# Minibinder interface with UPF0336 protein EW640_14235

A phenylalanine on an exposed strand marks this site on UPF0336 protein EW640_14235, from Actinomycetes. Its backbone is available for strand pairing, while its ring forms part of a nonpolar surface beside the target's helices.

Target sequence: MAVNTELQGASYALPEPYEVSREAIIEFARATGATNRAHRSAEAAAEFGYADVVAPPTFAVIASQRAEALYISSPEAGIDFSRVVHGSEQFTYTRPIVAGDRLNAVCHVDGLREAGGHAMITTRTELTDANSDDAPVVTVTSTIVVRGGEA

Starting minibinder, 90 residues: HMSRFERKRKVVQEIASEIGKQFDSDAFLRSRGGGTLSLVSLSPEKQAELVRRLRAGLREAGLDVSEERAQRLVRRLEGLQAPEVLEELR

Predicted starting complex, target first:
């Protein structure tokens, strides 16, 4: 399996900001078993000093994987979607995501290499505050494995 | 009084919560998000345990799944895709 290595260094931006709703945060917290009340109650979040319901730390994948999907689904990438597996996730926060945020997302294809018949791809997606001149919020770094076909 | 889907959701939540314990929400909230958080890979032994627990819990909720399907669902939960898993099981 050979992915298009000329795309190392490419960037893929969401065309519109991702709108963070309370309902999306609560649904995610419920589905992932995040039990802190600050993820479901603005009053509880205010006790930590936040303006509204706070997303769990892994919630960022909702926005980052949308931007990353622009890369993965692009015809020039040469990627078979059925063979994509996420291998790891790393989150570097400036501040937590809060309900009411509007997040711009830009995915950078930082690394592309092949190992053992599989492609190993590193992406770095920067989530920024569209309401505050793209002030940084969180960077999500992912390792993606594209399983090779019959080699 | 729980529906079959609510029973499936509870099983998925228990497993997702165990995986998610790697992320201490209280520390995250108090630090105002500072720093880097990483998903720590589960050992093969722990992965196999979670697969057995998922299969057993889904069976009790009225859904038999193959070992292969359960392995795929656990990998999706490790990939932070619990909402997609729940949608598949609806």
């Amino acid at each position: 399996m050979a992915v298009n290595t000329e795309l190392q260094g490419a960037s893929y931006a969401l065309p519109e900001p991702y709108e963070v709703s309370r309902e999306a945060i609560i649904e995610f917290a419920r589905a992932t078993g995040a039990t802190n009340r600050a993820h479901r109650s603005a009053e509880a979040a205010a006790e930590f000093g936040y303006a509204d319901v706070v997303a769990p730390p892994t919630f960022a994948v909702i926005a980052s994987q949308r931007a990353e999907a622009l890369y993965i689904s692009s015809p020039e990438a040469g990627i078979d979607f059925s063979r994509v597996v996420h291998g790891s996730e790393q989150f570097t926060y400036t501040r937590p995501i809060v309900a009411g945020d509007r997040l711009n997302a830009v995915c950078h294809v930082d690394g592309l290499r092949e190992a053992g018949g599989h492609a190993m791809i590193t992406t770095r997606t920067e989530l920024t505050d569209a309401n505050s001149d793209d002030a940084p919020v969180v960077t999500v770094t992912s390792t993606i494995v594209v399983r090779g076909g019959e080699a | 009084h729980m529906s079959r889907f609510e029973r499936k959701r509870k099983v998925v939540q228990e497993i997702a919560s165990e995986i998610g314990k790697q992320f201490d929400s209280d520390a995250f909230l108090r630090s105002r998000g500072g720093g880097t958080l990483s998903l720590v890979s589960l050992s093969p032994e722990k992965q196999a345990e979670l697969v057995r627990r998922l299969r057993a819990g889904l069976r009790e909720a009225g859904l038999d799944v193959s070992e292969e399907r359960a392995q795929r669902l656990v990998r999706r939960l490790e990939g932070l895709q619990a909402p997609e898993v729940l949608e598949e099981l609806r």

Every structure and outcome here reflects how a prediction model sees the interface, and none comes from an experiment.

In the starting design, a short binder strand pairs with target Glu89, Phe91 and Tyr93. Binder helix 2 lies against target Phe48, Tyr50 and Pro57, while helices 1 and 5 meet the target helix around Ala31. All mutations are in the binder, and each candidate is made from and compared with the current lead, initially the starting design.

## Helix 1 and the loop contacts

The first candidate carries Ser17→Ala in helix 1, and its predicted binding is on par with that of the current lead. Serine only grazes target Thr32 and Gly33, whereas alanine rests against Gly33. The hydroxyl appears dispensable, but removing it brings no clear benefit, so Ser17 stays.

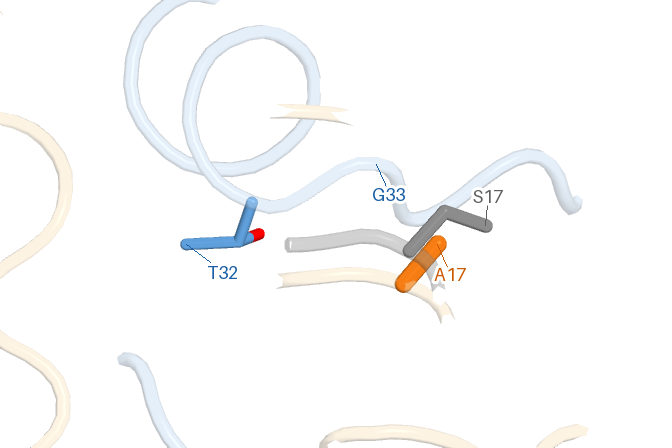
Ser17→Ala beside target Thr32 and Gly33, with the old side chain in gray, the new one in orange and target residues in blue. These views use one predicted model apiece and draw its polar contacts as dashes; the text goes by what most predictions agree on, which may be fewer bonds.

With Arg9→Gln in helix 1 and Leu80→Tyr in the loop before helix 5, the binder is expected to bind much as before. Glutamine removes a positive charge close to target Arg30 but finds no steady contact. Leucine fits against target Thr58, Val61, Glu89 and Phe91, of which tyrosine keeps only Thr58. Elsewhere, binder Leu39 and Arg75 gain packing, Leu37 loses target Tyr93, and binder Arg72 approaches the like-charged target Arg147. These changes may offset one another, and neither mutation is kept.

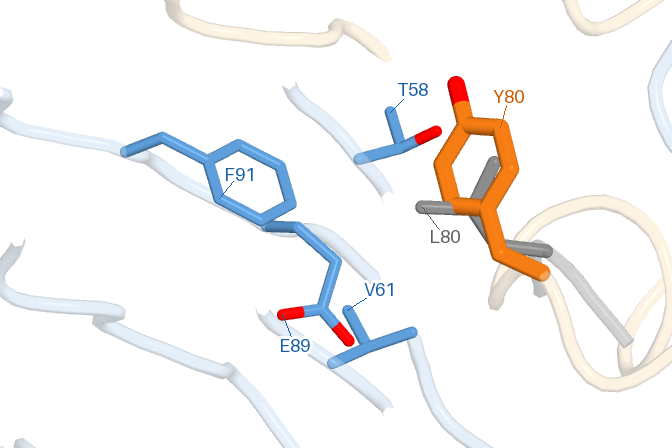
Leu80→Tyr among target Thr58, Val61, Glu89 and Phe91.

Combining Gln13→Tyr in helix 1 with Phe23→Lys in the following loop lowers predicted affinity. In the current lead, Gln13 lies against target Arg30 and hydrogen-bonds to its backbone, while Phe23 covers target Pro57 and Thr58. The candidate cannot be placed reliably, so its contacts are unknown. Losing the amide or putting a charge on a largely nonpolar patch could each be costly, and the pair is dropped.

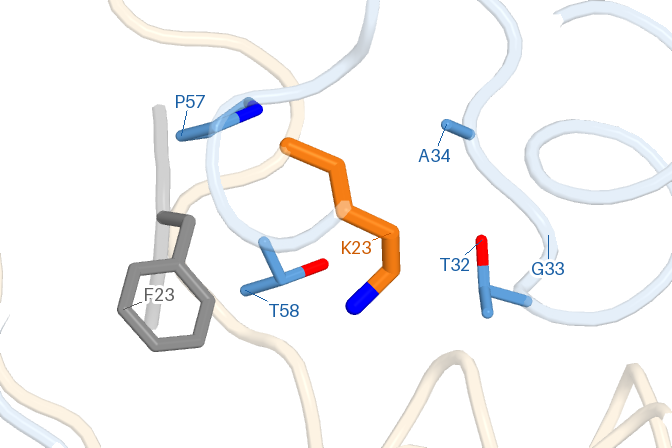
Phe23→Lys, with the variant laid onto the earlier design's pose, near target Thr32, Pro57 and Thr58.

Our model suggests that Ala16→Ser in helix 1 has little effect on recognition of the target. Both small side chains sit against target Thr32, so this spot seems to accept a hydroxyl without rewarding it. The current lead keeps alanine.

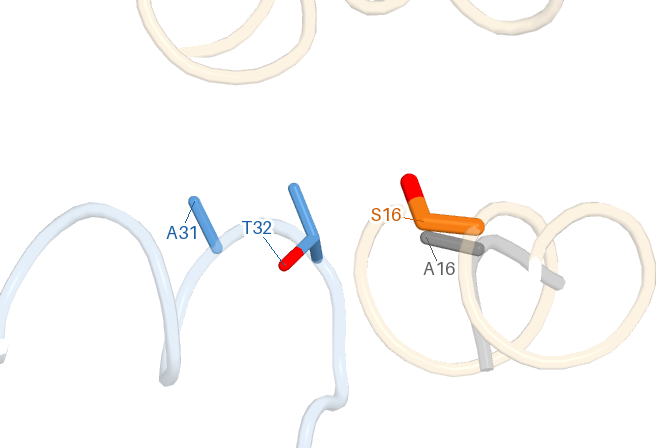
Ala16→Ser next to target Ala31 and Thr32.

## The faces of helices 1 and 2

The Phe28→Arg candidate, altered in helix 2, looks in the model like a worse binder than the current lead. The phenylalanine nestles among target Pro57, Tyr93 and Pro96, whose rings make natural partners for an aromatic side chain. Arginine yields no trustworthy pose, probably because a flexible, charged group replaces that packing poorly. Binder Phe28 stays.

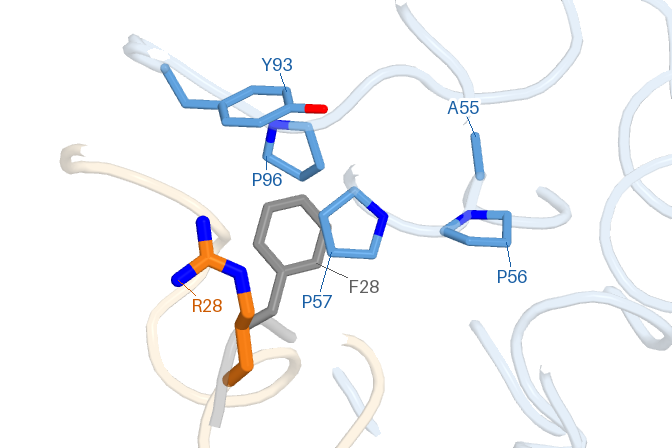
Binder Phe28→Arg by target Pro56, Pro57, Tyr93 and Pro96.

After Arg9→Asn in helix 1 and Arg30→Val in helix 2, predicted binding is far worse than that of the current lead. Beforehand, binder Arg9 sits near target Arg30, and binder Arg30 lies against target Phe48. Afterward, the model cannot settle on a placement. Valine may be too short to reach the ring, and both new residues favor helices less than arginine does. Their effects cannot be separated, and neither is kept.

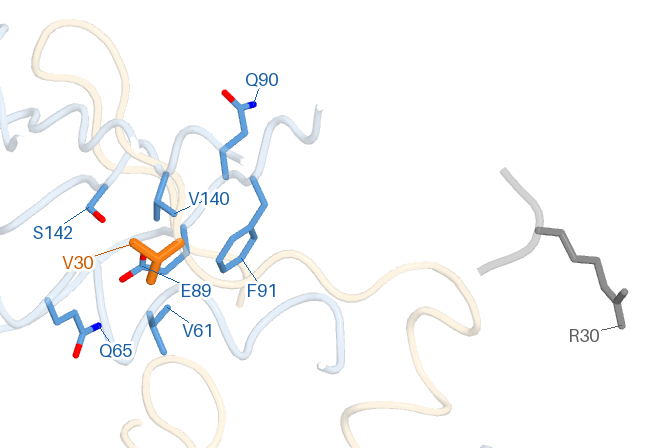
Binder Arg30→Val, with the variant laid onto the earlier design's pose and target residues including Val61, Gln65, Glu89 and Phe91.

With Gly20→Thr in helix 1, the model indicates that the binder may well bind more avidly. Glycine has no steady contact, and threonine only brushes target Thr32, so contacts explain little. Replacing a flexible glycine may steady the helix. This candidate becomes the current lead.

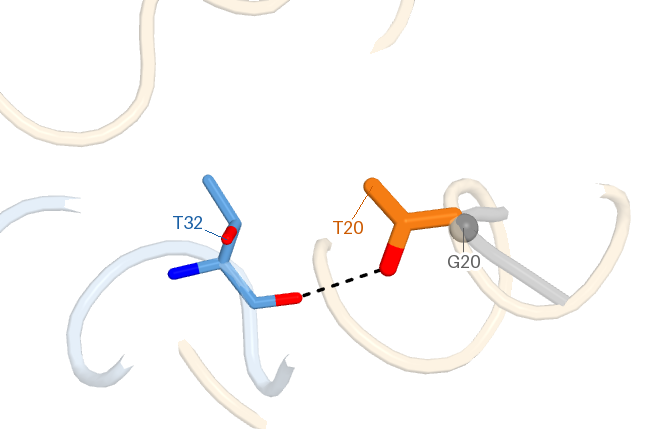
Gly20→Thr near target Thr32.

## Helix 5 and the connecting loops

Together, Leu80→Val in the loop and Ala82→Leu in helix 5 lower predicted affinity. In the current lead, Leu80 reaches target Thr58, Val61 and Phe91, and Ala82 sits against target Ala31. The candidate has no dependable pose. Valine may fall short of its patch, or leucine may crowd a close approach between helices. Both mutations are set aside.

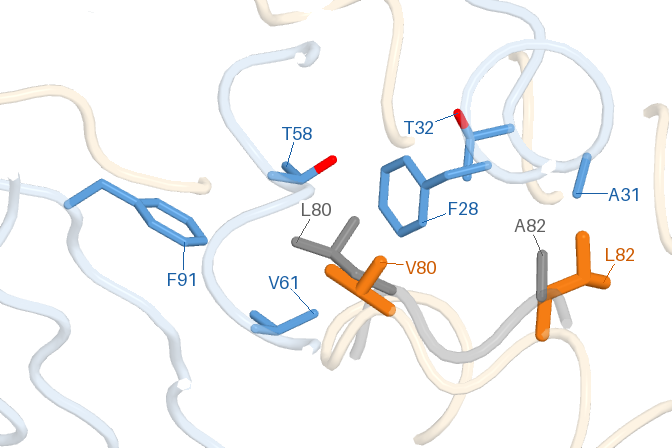
Leu80→Val and Ala82→Leu with target Ala31, Thr58, Val61 and Phe91.

Our model suggests that Gln13→Met in helix 1, paired with Gln81→Leu in the loop before helix 5, hinders recognition. Methionine still touches target Ala31 but cannot make glutamine's hydrogen bond to the backbone of target Arg30. Leu81 packs against target Gln65, which Gln81 only skims. Binder Arg9 gains a salt bridge to target Glu27 and binder Ser17 a hydrogen bond to target Thr32, but binder Ala16, Ala82 and Pro83 lose packing on that same target helix. The lost bond and altered seating may outweigh the gains, and the current lead stands.

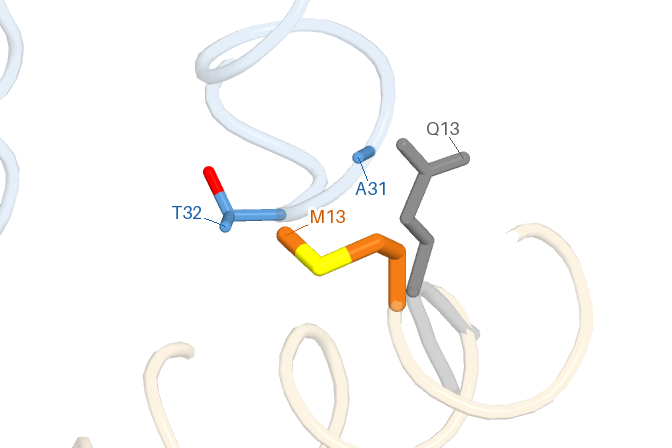
Gln13→Met near target Ala31 and Thr32, with the old binder laid onto the new pose.

The Gly33→Leu candidate, changed in the loop between helix 2 and the strand, looks like a weaker binder in the prediction. Glycine lightly touches target Tyr50, Tyr93 and Pro96, while leucine merely grazes target Thr94. Farther away, binder Ala16 and Pro83 lose their packing on target Thr32 and Ala31, respectively. Glycine's backbone freedom may help the binder seat itself, and it is retained.

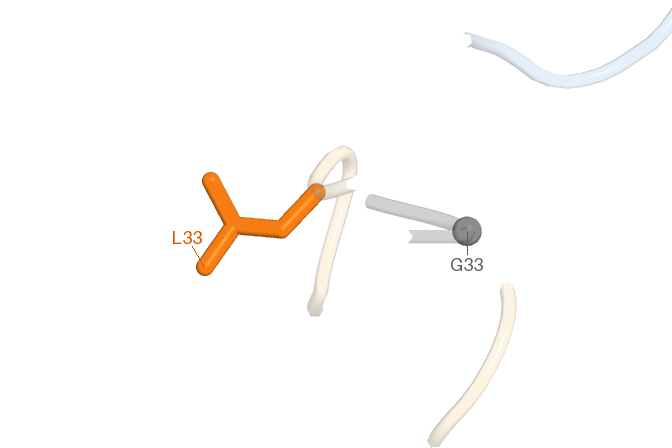
Binder Gly33→Leu, with the old binder laid onto the new pose and no target residue close enough to draw.

Computed binding after Phe23→Thr, in the loop following helix 1, is worse than that of the current lead. The ring covers target Pro57 and Thr58, whereas threonine scarcely reaches Thr58. A new contact between binder Leu39 and target Phe91 evidently does not compensate. This single mutation points to a need for nonpolar bulk at position 23, consistent with the earlier lysine candidate. Phe23 stays.

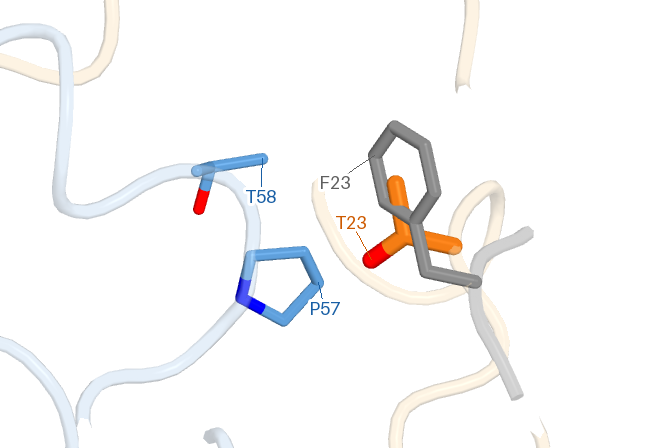
Phe23→Thr beside target Pro57 and Thr58.

With Pro83→Val in helix 5, the binder is predicted to hold the target more tightly. Proline contacts target Phe28 and Ala31, and valine keeps only Phe28, so added contact is not the explanation. Valine restores a backbone NH and may let the helix sit more comfortably against the aromatic ring. The mutation joins the current lead.

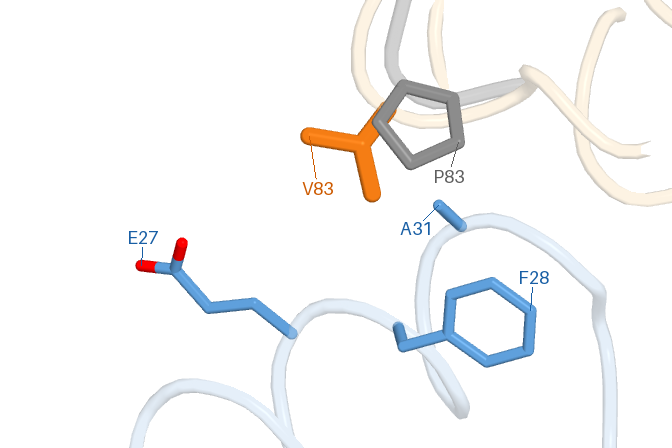
Pro83→Val by target Glu27, Phe28 and Ala31.

## The strand edge and its surroundings

Pairing Arg30→Phe in helix 2 with Ser41→Pro, just past the strand, raises predicted affinity. Phenylalanine keeps arginine's contact with target Phe48. Proline trades a hydrogen bond to the backbone of target Gly87 for packing against Gly87 and Ser88, and may also stiffen the loop. Binder Phe23 shifts from target Pro57 to Phe91, while binder Ala16 and Leu29 lose packing on target Thr32 and Tyr50. Neither mutation can be credited alone, and both are carried forward.

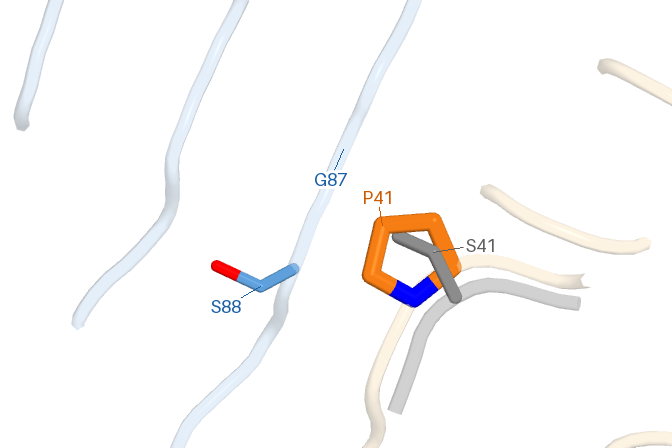
Ser41→Pro alongside target Gly87 and Ser88.

Our model suggests that Gly79→Ala in helix 4, with Leu86→Ile in helix 5, enhances recognition. Alanine preserves the backbone hydrogen bond to target Gln65 and adds packing against target His86. Isoleucine rests on target Ala31 as leucine does, and binder Gln13 also picks up that contact. The added methyl may fill a gap and firm up helix 4, though isoleucine could contribute too. Both enter the current lead.

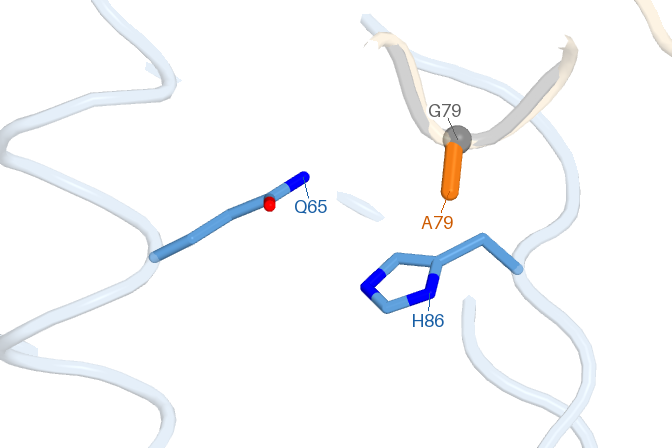
Gly79→Ala near target Gln65 and His86.

The candidate with Phe30→Arg in helix 2 and Val40→Pro, directly after the strand, is modelled as a better binder than the current lead. The restored arginine still lies on target Phe48, and proline, like valine, only skims target Ser88. Binder Phe23 regains target Pro57, and binder Leu29 regains its packing on target Tyr50. Adjacent prolines may hold the strand's exit in shape. Both mutations are kept, but since each swap at position 30 comes with a proline, neither shows whether arginine or phenylalanine is preferable.

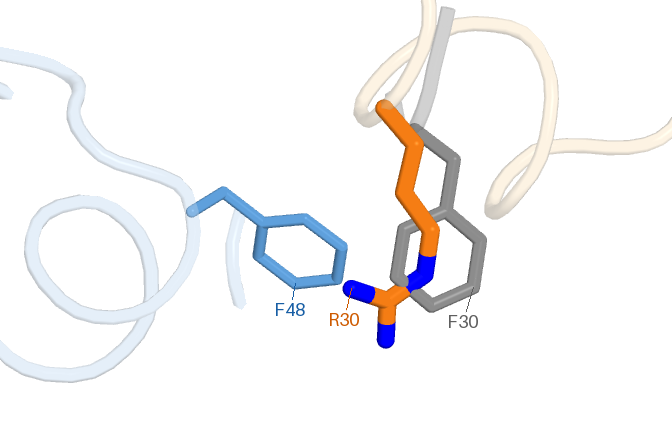
Binder Phe30→Arg against target Phe48.

After Leu39→Phe in the strand and Leu80→Phe in the loop before helix 5, predicted binding is on par with that of the current lead. Phe39 keeps the backbone pairing with target Glu89 and adds packing on Thr58 and Phe91, while Phe80 retains leucine's partners. However, binder Phe23 loses target Thr58 and binder Leu37 loses target Tyr93. The larger rings seem mainly to redistribute packing over an occupied surface, and neither is adopted.

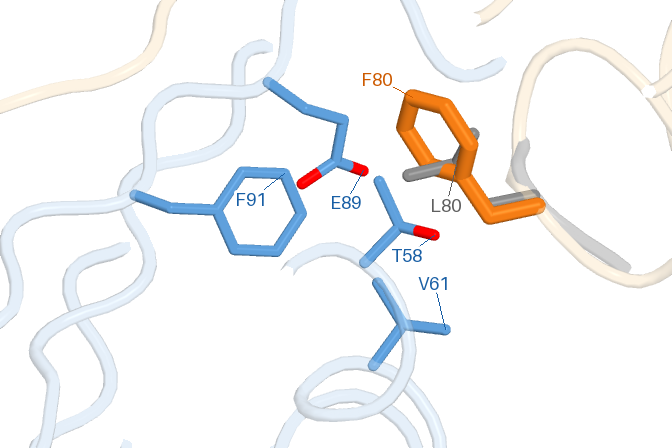
Leu80→Phe among target Thr58, Val61, Glu89 and Phe91.

## The whole interface

The best design overall is the candidate that introduces Val40→Pro and restores Arg30. It differs from the start by Gly20→Thr, Val40→Pro, Ser41→Pro, Gly79→Ala, Pro83→Val and Leu86→Ile. Its predicted binding is far better than that of the starting design, and its interface is modelled with confidence.

Final sequence: HMSRFERKRKVVQEIASEITKQFDSDAFLRSRGGGTLSLPPLSPEKQAELVRRLRAGLREAGLDVSEERAQRLVRRLEALQAVEVIEELR

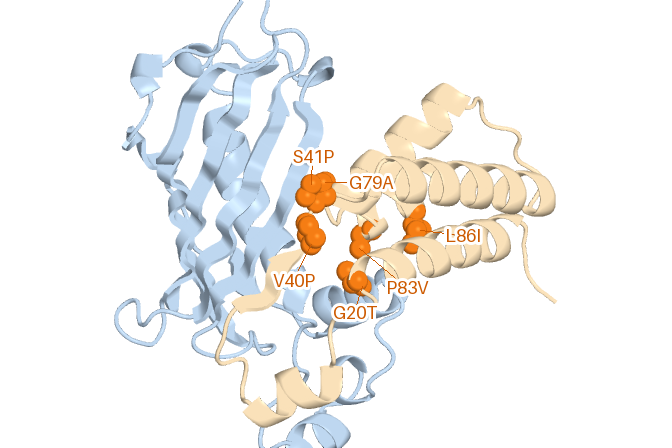
The final complex, with the target in pale blue, the binder in pale orange and side chains that differ from the start as orange spheres.

The predictions favor a binder that pairs its backbone at Gly35, Leu37 and Leu39 with target Tyr93, Phe91 and Glu89, then covers the neighboring surface with nonpolar side chains. Aromatic rings at binder positions 23 and 28 suit the patch around target Pro57. Binder Leu29, never varied here, nestles by target Phe48 and Tyr50. Leucine suits position 80, where aromatic rings appear tolerated in paired mutations, and arginine or phenylalanine at position 30 reaches target Phe48.

Around this core, the favored designs keep glutamine at 13 for its hydrogen bond to the target backbone, glycine at 33 and small side chains at 16 and 82. Threonine at 20 and valine at 83 each improve the prediction alone. Prolines at 40 and 41, alanine at 79 and isoleucine at 86 have support only in combinations.

The clearest things to avoid are a small polar residue at 23, arginine at 28 and leucine at 33. Paired mutations also counsel caution about replacing Gln13, placing asparagine at 9, lysine at 23 or leucine at 81 or 82, and shortening position 30 or 80 to valine.